The target was a DUF1499 domain-containing protein from Crateriforma.

Target sequence: MLDNWIKGLTQNYARYDAESKDHDLRPVAMALSVDAMRQRLESWTQLQSHWSVIGHEGRDGRCHLHLTRKTQLFGFVDDINVEIVPDANGCLVHAESQSRVGKGDFGQNKRNLKELRHGIMG

Starting nanobody, numbered sequentially along the chain: QVQLQESGGGLVQAGSSLRLACAATGSSLINYVMGWYRQAPGKQRGMVAIIIIGGNAVYADSVKGRFTISRDNAKNTVYLQMNSLKPEDTATYYCHAALSLLALRSGNPFDYWGQGTQVTVSS

Modelled complex:
């Protein structure tokens, strides 16, 4: 269901995928609690001049974290949504990046997720 | 927490138009991926239309060109304009809000559903 219709968004969308050929675009297992991982990412984001924290919500042991990244010149916005879930020895971090406008992102959403990975890993 | 309430359903003849509305309370929809889904008796619930935060929308093939999803953030409401209705559009229509496209992949708890509104299209 999700995969069939998301193809209409692929030029402005990227996500972590466990089967990605690019290992830097796979979900990240971390030896941190869900809440500790959320706090790390919020702190990291506050240090990034182009990034902002919109908010977070917790439910059933999981955390959803909504970030944005803006270009300095034109203020184009990408939404970065992070889902942090409990995993055997900590948490598993999944994420997506979605441009609000434009026909193509020229790889920017993948670059956002690679940048986010640095925030996850510390 | 967001609570969703659909309205605008009814019984109409084929070729007619209807406009469904989904009003939200408890939280602003501005940061939600919004959608309309439908379920006919004996069928699985299927996507009709999804609109993302930036306003881009995707549609099921069966409704492209006939249905338009839109949002009015000032009224905290999402609409489905349904034109050229056909008997096969008969279903219960559900409003759906999700914090992200990730929330749609699984039994992810970050989504919310309305109670549904019936649309019946007679020949």
């Amino acid at each position: 269901m999700l995969d069939n219709w998301i193809k209409g968004l692929t030029q402005n969308y990227a996500r972590y995928d466990a089967e990605s050929k690019d290992h830097d675009l796979r979900p990240v297992a971390m030896a941190l609690s869900v809440d500790a991982m959320r706090q790390r990412l919020e702190s990291w984001t506050q240090l990034q001049s182009h990034w902002s924290v919109i908010g977070h919500e917790g439910r059933d042991g999981r955390c959803h974290l909504h970030l944005t990244r803006k270009t300095q010149l034109f203020g184009f916005v990408d939404d970065i949504n992070v889902e942090i879930v409990p995993d055997a020895n900590g948490c598993l971090v999944h994420a997506e990046s979605q441009s609000r406008v434009g026909k193509g992102d020229f790889g920017q959403n993948k670059r956002n997720l690679k940048e986010l990975r640095h925030g996850i890993m510390g | 927490q967001v609570q969703l309430q659909e309205s605008g359903g009814g019984l109409v003849q084929a070729g007619s138009s209807l406009r469904l509305a989904c009003a939200a309370t408890g939280s602003s929809l501005i940061n939600y991926v919004m959608g309309w889904y439908r379920q006919a008796p004996g069928k699985q619930r299927g996507m009709v239309a999804i609109i993302i935060i930036g306003g881009n929308a995707v549609y099921a093939d069966s409704v492209k060109g006939r249905f338009t999803i839109s949002r009015d953030n000032a009224k905290n409401t999402v609409y489905l304009q349904m034109n050229s209705l056909k008997p096969e559009d008969t279903a219960t229509y559900y409003c759906h809000a999700a914090l992200s496209l990730l929330a749609l992949r699984s039994g992810n708890p970050f989504d919310y559903w309305g109670q549904g509104t019936q649309v019946t299209v007679s020949s």

All structures and binding effects described here, however plausible, were predicted and not measured.

The first mutant, Leu102 to Met in CDR3, was a better predicted binder than the starting design. Leucine had packed against the target's His94, Ala95 and Glu96, with a backbone hydrogen bond to Glu96. Methionine kept all of this and also reached Asn81, Val82 and Glu83 on the neighboring strand, probably because it is longer and more flexible. This mutant became the reference.

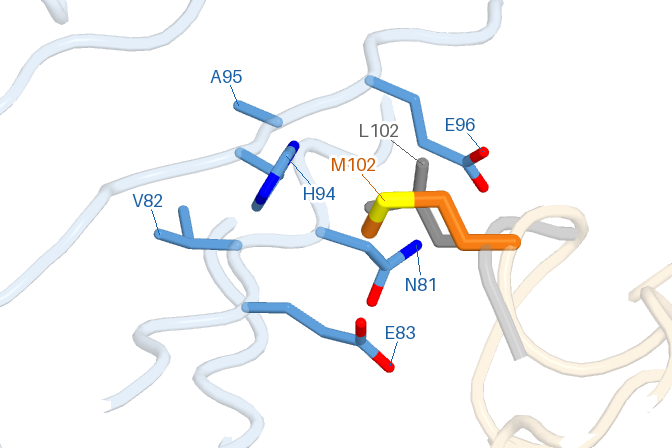
Leu102 to Met near the target's Asn81, Glu83, His94 and Glu96, with the old side chain gray, the new one orange and target residues blue. These views use one predicted model apiece and draw its polar contacts as dashes; the text goes by what most predictions agree on, which may be fewer bonds.

Combining Tyr32 to Phe, Met102 to Thr, Phe110 to Met and Asp111 to Gly was computed to be strongly unfavorable. Phe110 had covered the target's Glu57 to Arg59, Arg62 to His64 and Glu83, whereas methionine held only Arg59, Arg62 and His64. Thr102 traded its packing for hydrogen bonds to the target's Tyr13 and Glu96, while positions 32 and 111 lost their steady hold, if any, on the target. The reduced packing was a likely cause, though no single mutation could be blamed.

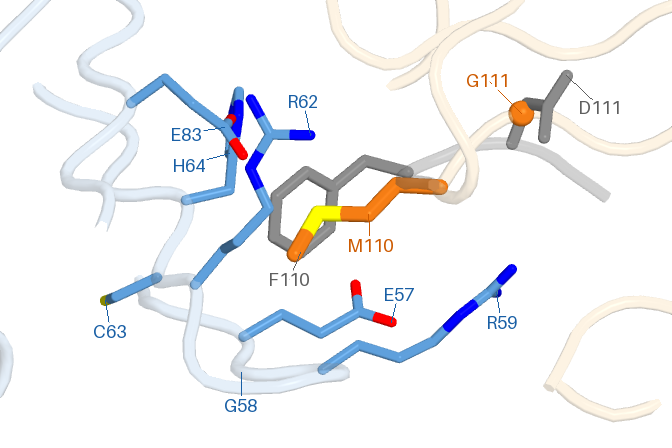
Phe110 to Met and Asp111 to Gly, with the target's Glu57, Arg59, Arg62 and His64.

Ile53 to Gln, in CDR2, gave a much poorer predicted binder. Isoleucine had rested against the target's Arg100, but glutamine only grazed it, along with Asp79 and Asn81. A flexible polar side chain apparently could not replace that compact packing.

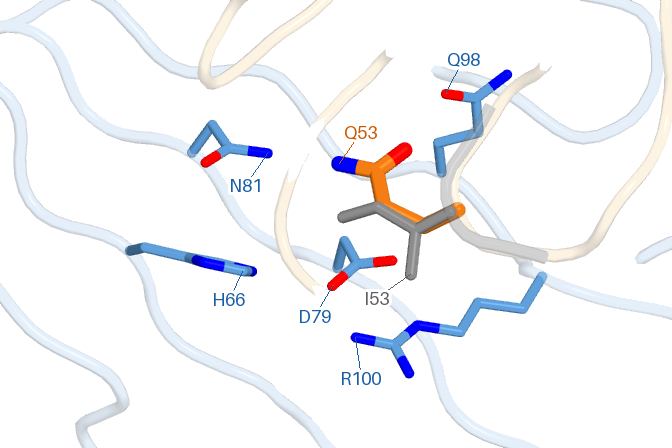
Ile53 to Gln beside the target's Asp79, Asn81 and Arg100.

With Ser100 to Asp and Pro109 to Ile, the nanobody was far inferior by the score. In the reference, Ser100 packed on the target's Asn81, and Pro109 lay against Arg59 and Arg62, its backbone hydrogen-bonded to Arg59. The mutant could not be placed with confidence, so any explanation was tentative. Aspartate may have been repelled by the target's Glu83 and Glu96, or losing proline may have loosened CDR3.

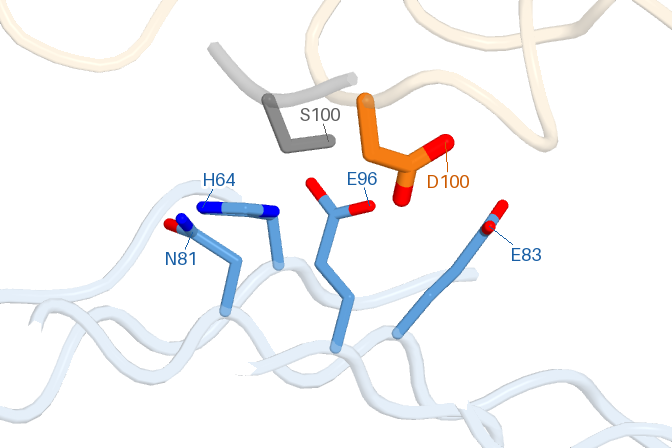
Ser100 to Asp among the target's His64, Asn81, Glu83 and Glu96.

On its own, Phe110 to Ser was computed to be unfavorable. The ring's broad contact with the target's strands around Arg59 and His64 shrank to a glancing touch on Arg59. This single mutation suggested that the patch needed a large, flat side chain to cover it.

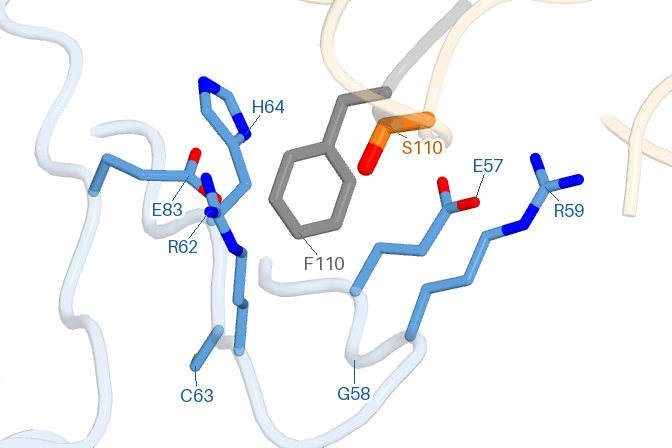
Phe110 to Ser, with the target's Glu57 to Arg59, Arg62 to His64 and Glu83.

Leu101 to Lys together with Met102 to Arg produced a far poorer predicted binder. Leu101 had packed on the target's Leu9 and Tyr13, and both binder residues had made backbone hydrogen bonds to its Glu96. No reliable binding geometry emerged for the mutant. Despite the acidic residues nearby, burying two positive charges where nonpolar side chains had packed was probably too costly.

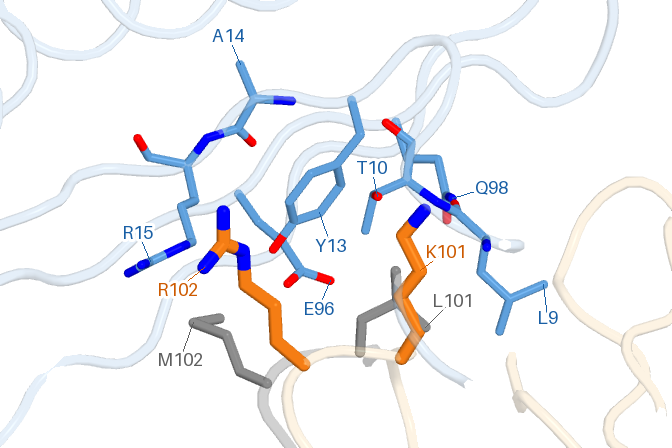
Leu101 to Lys and Met102 to Arg, laid onto the reference's pose, near the target's Leu9, Tyr13, Arg15 and Glu96.

Tyr32 to Leu, paired with Ile53 to His, was superior by the score. Histidine kept the packing on the target's Arg100 and added Asp79, perhaps because a rigid ring settled there more readily than glutamine had. Tyr32 in CDR1 had only brushed the target's Glu57, and leucine made no steady contact. The two contributions could not be separated, and both mutations passed into the reference.

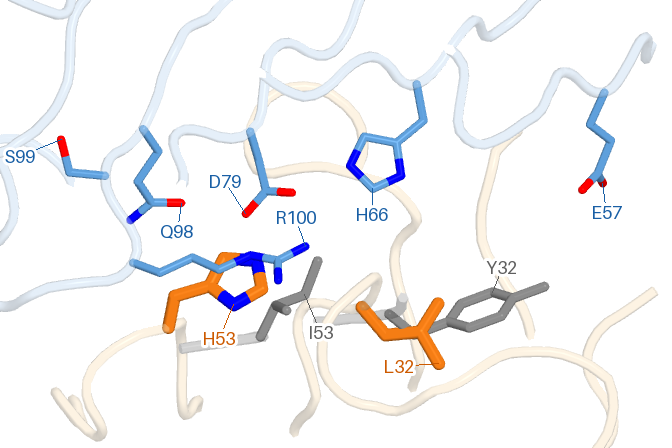
Tyr32 to Leu and Ile53 to His, with the target's Glu57, Asp79, Gln98 and Arg100.

Ser28 to Thr with Asp111 to Gln was computed to be favorable. Threonine in CDR1 gained only a light touch on the target's Ile54, and glutamine gave up the backbone hydrogen bond to its Arg59. These contacts did not explain the gain, although the binder's Met47 and Ile50 regained packing on the target's Trp5 and Leu9, respectively. Both mutations were carried forward.

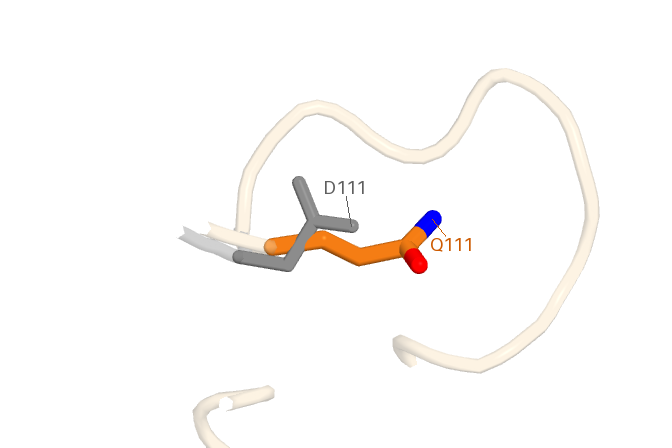
Asp111 to Gln, with no target residue close enough to be drawn.

Leu101 to Phe and Met102 to Leu made a poorer predicted binder. Phenylalanine extended the contact from the target's Leu9 and Tyr13 to Ile6, Thr10, Glu96 and Gln98, while Leu102 lost methionine's reach to Asn81 and Val82. The binder's Asn56 also lost a hydrogen bond to the target's Gln11. In this setting, the ring's added contacts seemingly did not offset the losses.

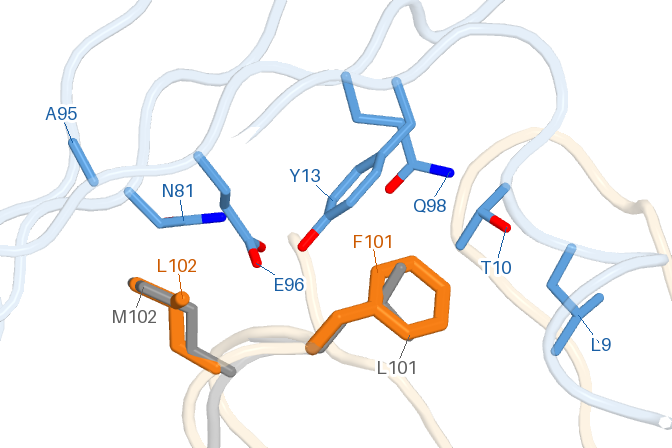
Leu101 to Phe and Met102 to Leu near the target's Leu9, Tyr13, Asn81 and Glu96.

The mutant carrying Ser100 to Thr and Asn108 to Arg was markedly inferior by the score. Threonine kept the contact with the target's Asn81 and added His64. Arg108 replaced a hydrogen bond to the target's Glu83 with a salt bridge, but also came close to its Arg62. Repulsion between the arginines may have outweighed the new ion pair, although the threonine could not be ruled out.

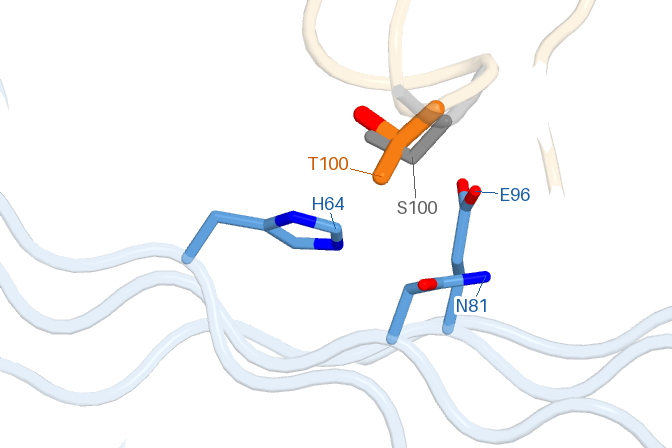
Ser100 to Thr beside the target's His64, Asn81 and Glu96.

Leu29 to Phe plus Ser100 to Phe left predicted binding essentially unchanged. Phe29 spread from the target's His66 onto Gly55 to Glu57 and His64, and Phe100 added His64, Glu83 and Glu96 to serine's contact with Asn81. However, the binder's Met102 lost its packing on the target's Asn81, Val82 and His94, so one set of contacts may simply have displaced another. The reference stayed as it was.

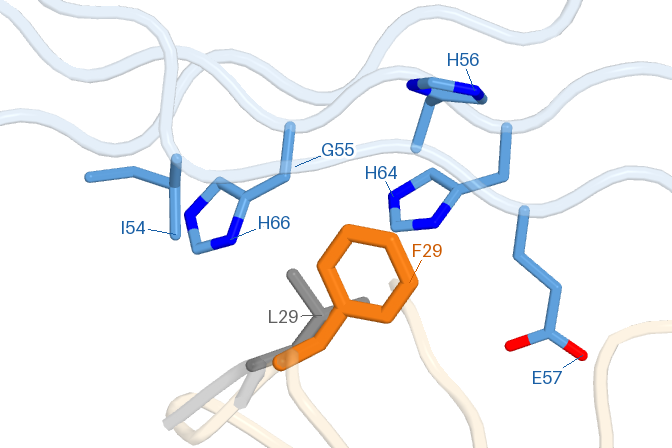
Leu29 to Phe, with the target's Gly55, His56, Glu57, His64 and His66.

Asn31 to Pro, His53 to Ile, Leu101 to Phe and Met102 to Leu together yielded a better predicted binder. Proline abandoned asparagine's hydrogen bonds to the target's His66 and Asn81, and Ile53 packed on both Asp79 and Arg100. Phe101 lay against the target's Ile6, Leu9, Thr10 and Tyr13, while Leu102 kept only His94 and the backbone bond to Glu96. The same pair at 101 and 102 had been unfavorable alone, so the gain apparently depended on Pro31, Ile53 or both. Proline may have reshaped CDR1, since the binder's Leu29 and Leu32 now reached the target's His56 and Gln98, respectively. All four mutations entered the reference.

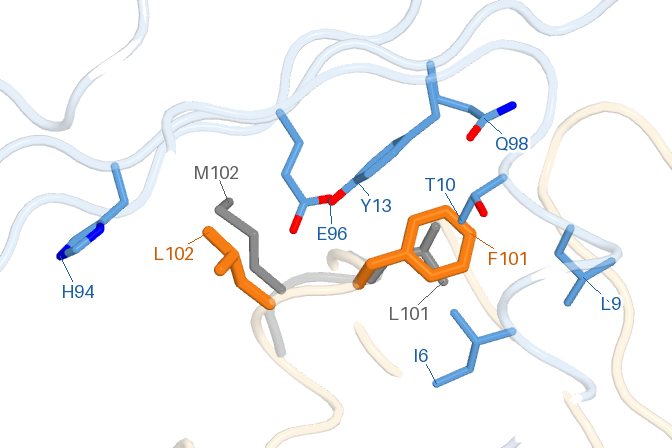
Leu101 to Phe and Met102 to Leu, with the target's Ile6, Leu9, Tyr13, His94 and Glu96.

Gly54 to Ser with Leu102 to Glu was computed to be unfavorable. Serine in CDR2 firmed up a faint contact with the target's Arg100. Glu102 kept the backbone bond to the target's Glu96, but lost the packing on His94 and put a negative charge near Glu83, which seemed the likelier source of the penalty.

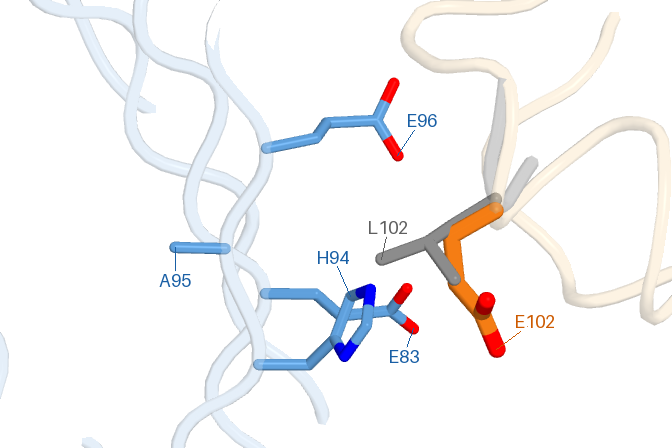
Leu102 to Glu among the target's Glu83, His94, Ala95 and Glu96.

Ile50 to Val, in CDR2, was about level with the reference by the score and was not kept. Valine still packed on the target's Trp5 and also touched Leu9, suggesting that either branched nonpolar side chain suited this helix.

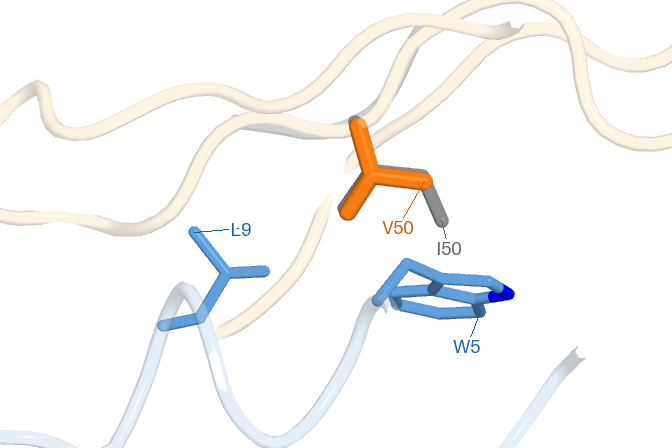
Ile50 to Val against the target's Trp5 and Leu9.

Predicted binding was poorer with Pro109 to Ala and Phe110 to Ala. Ala109 lost proline's packing on the target's Arg59, Asp60 and Arg62, along with the backbone hydrogen bond, and Ala110 only skimmed Arg59 and His64. The binder's Asn108 also let go of the target's Glu83. The small side chains probably left this stretch of CDR3 with little to anchor it.

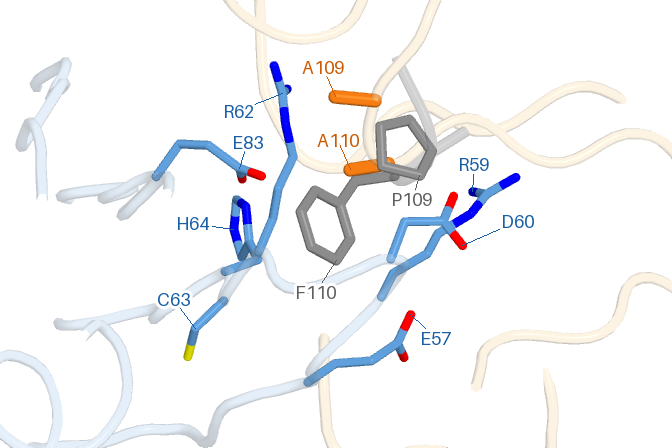
Pro109 to Ala and Phe110 to Ala, with the target's Arg59, Asp60, Arg62 and His64.

Val58 to His combined with Phe110 to Leu was far inferior by the score. In CDR2, histidine kept valine's contact with the target's Trp5 but lost Leu9, as did the binder's Phe101. Leu110 retained only the target's His64 and Glu83. Both ends of the interface lost packing, so neither mutation could be singled out.

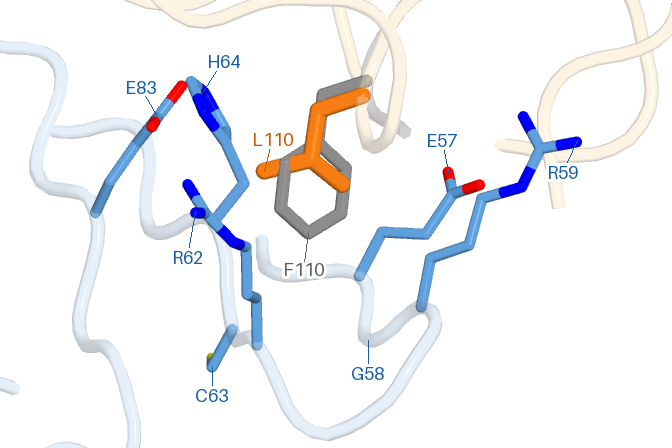
Phe110 to Leu, with the target's Glu57, Arg59, Arg62, His64 and Glu83.

The best design was therefore the reference that introduced Pro31, a far better predicted binder than the starting nanobody, with a confidently modelled interface. It carried Ser28 to Thr, Asn31 to Pro, Tyr32 to Leu, Leu101 to Phe and Asp111 to Gln, while positions 53 and 102 had returned to their original residues.

Final sequence: QVQLQESGGGLVQAGSSLRLACAATGSTLIPLVMGWYRQAPGKQRGMVAIIIIGGNAVYADSVKGRFTISRDNAKNTVYLQMNSLKPEDTATYYCHAALSFLALRSGNPFQYWGQGTQVTVSS

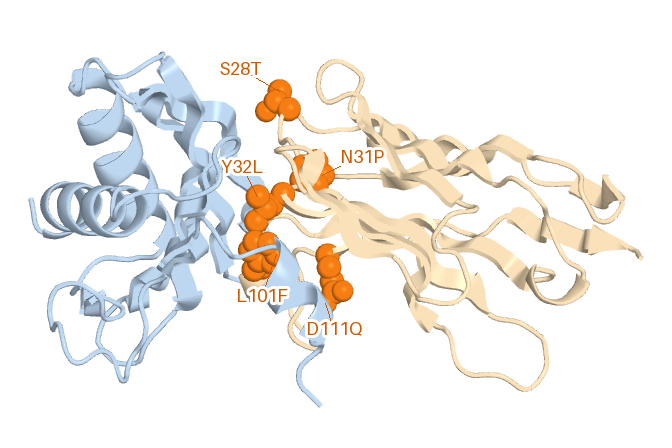
The final complex, with the target pale blue, the binder pale orange and the side chains that differ from the start as orange spheres.

Overall, the predictions favored nonpolar cover for the target's helix around Trp5, Ile6 and Leu9, supplied by the binder's Met47, Ile50, Val58, Phe101 and Leu104. Across the target's strands, they favored leucine or methionine at binder position 102, with the backbones of 101 and 102 bonded to the target's Glu96, and a neutral Asn108 bonded to its Glu83. The binder's Pro109 and aromatic Phe110 covered the target's Arg59, Arg62 and His64, and isoleucine or histidine at 53 suited its Arg100. The things to avoid were glutamine at 53, replacing Phe110 with anything smaller and, judging only from combined mutations, new charges at 100 to 102 or 108. Extra contacts alone did not ensure better predicted binding, and the worth of a mutation could depend on those made with it.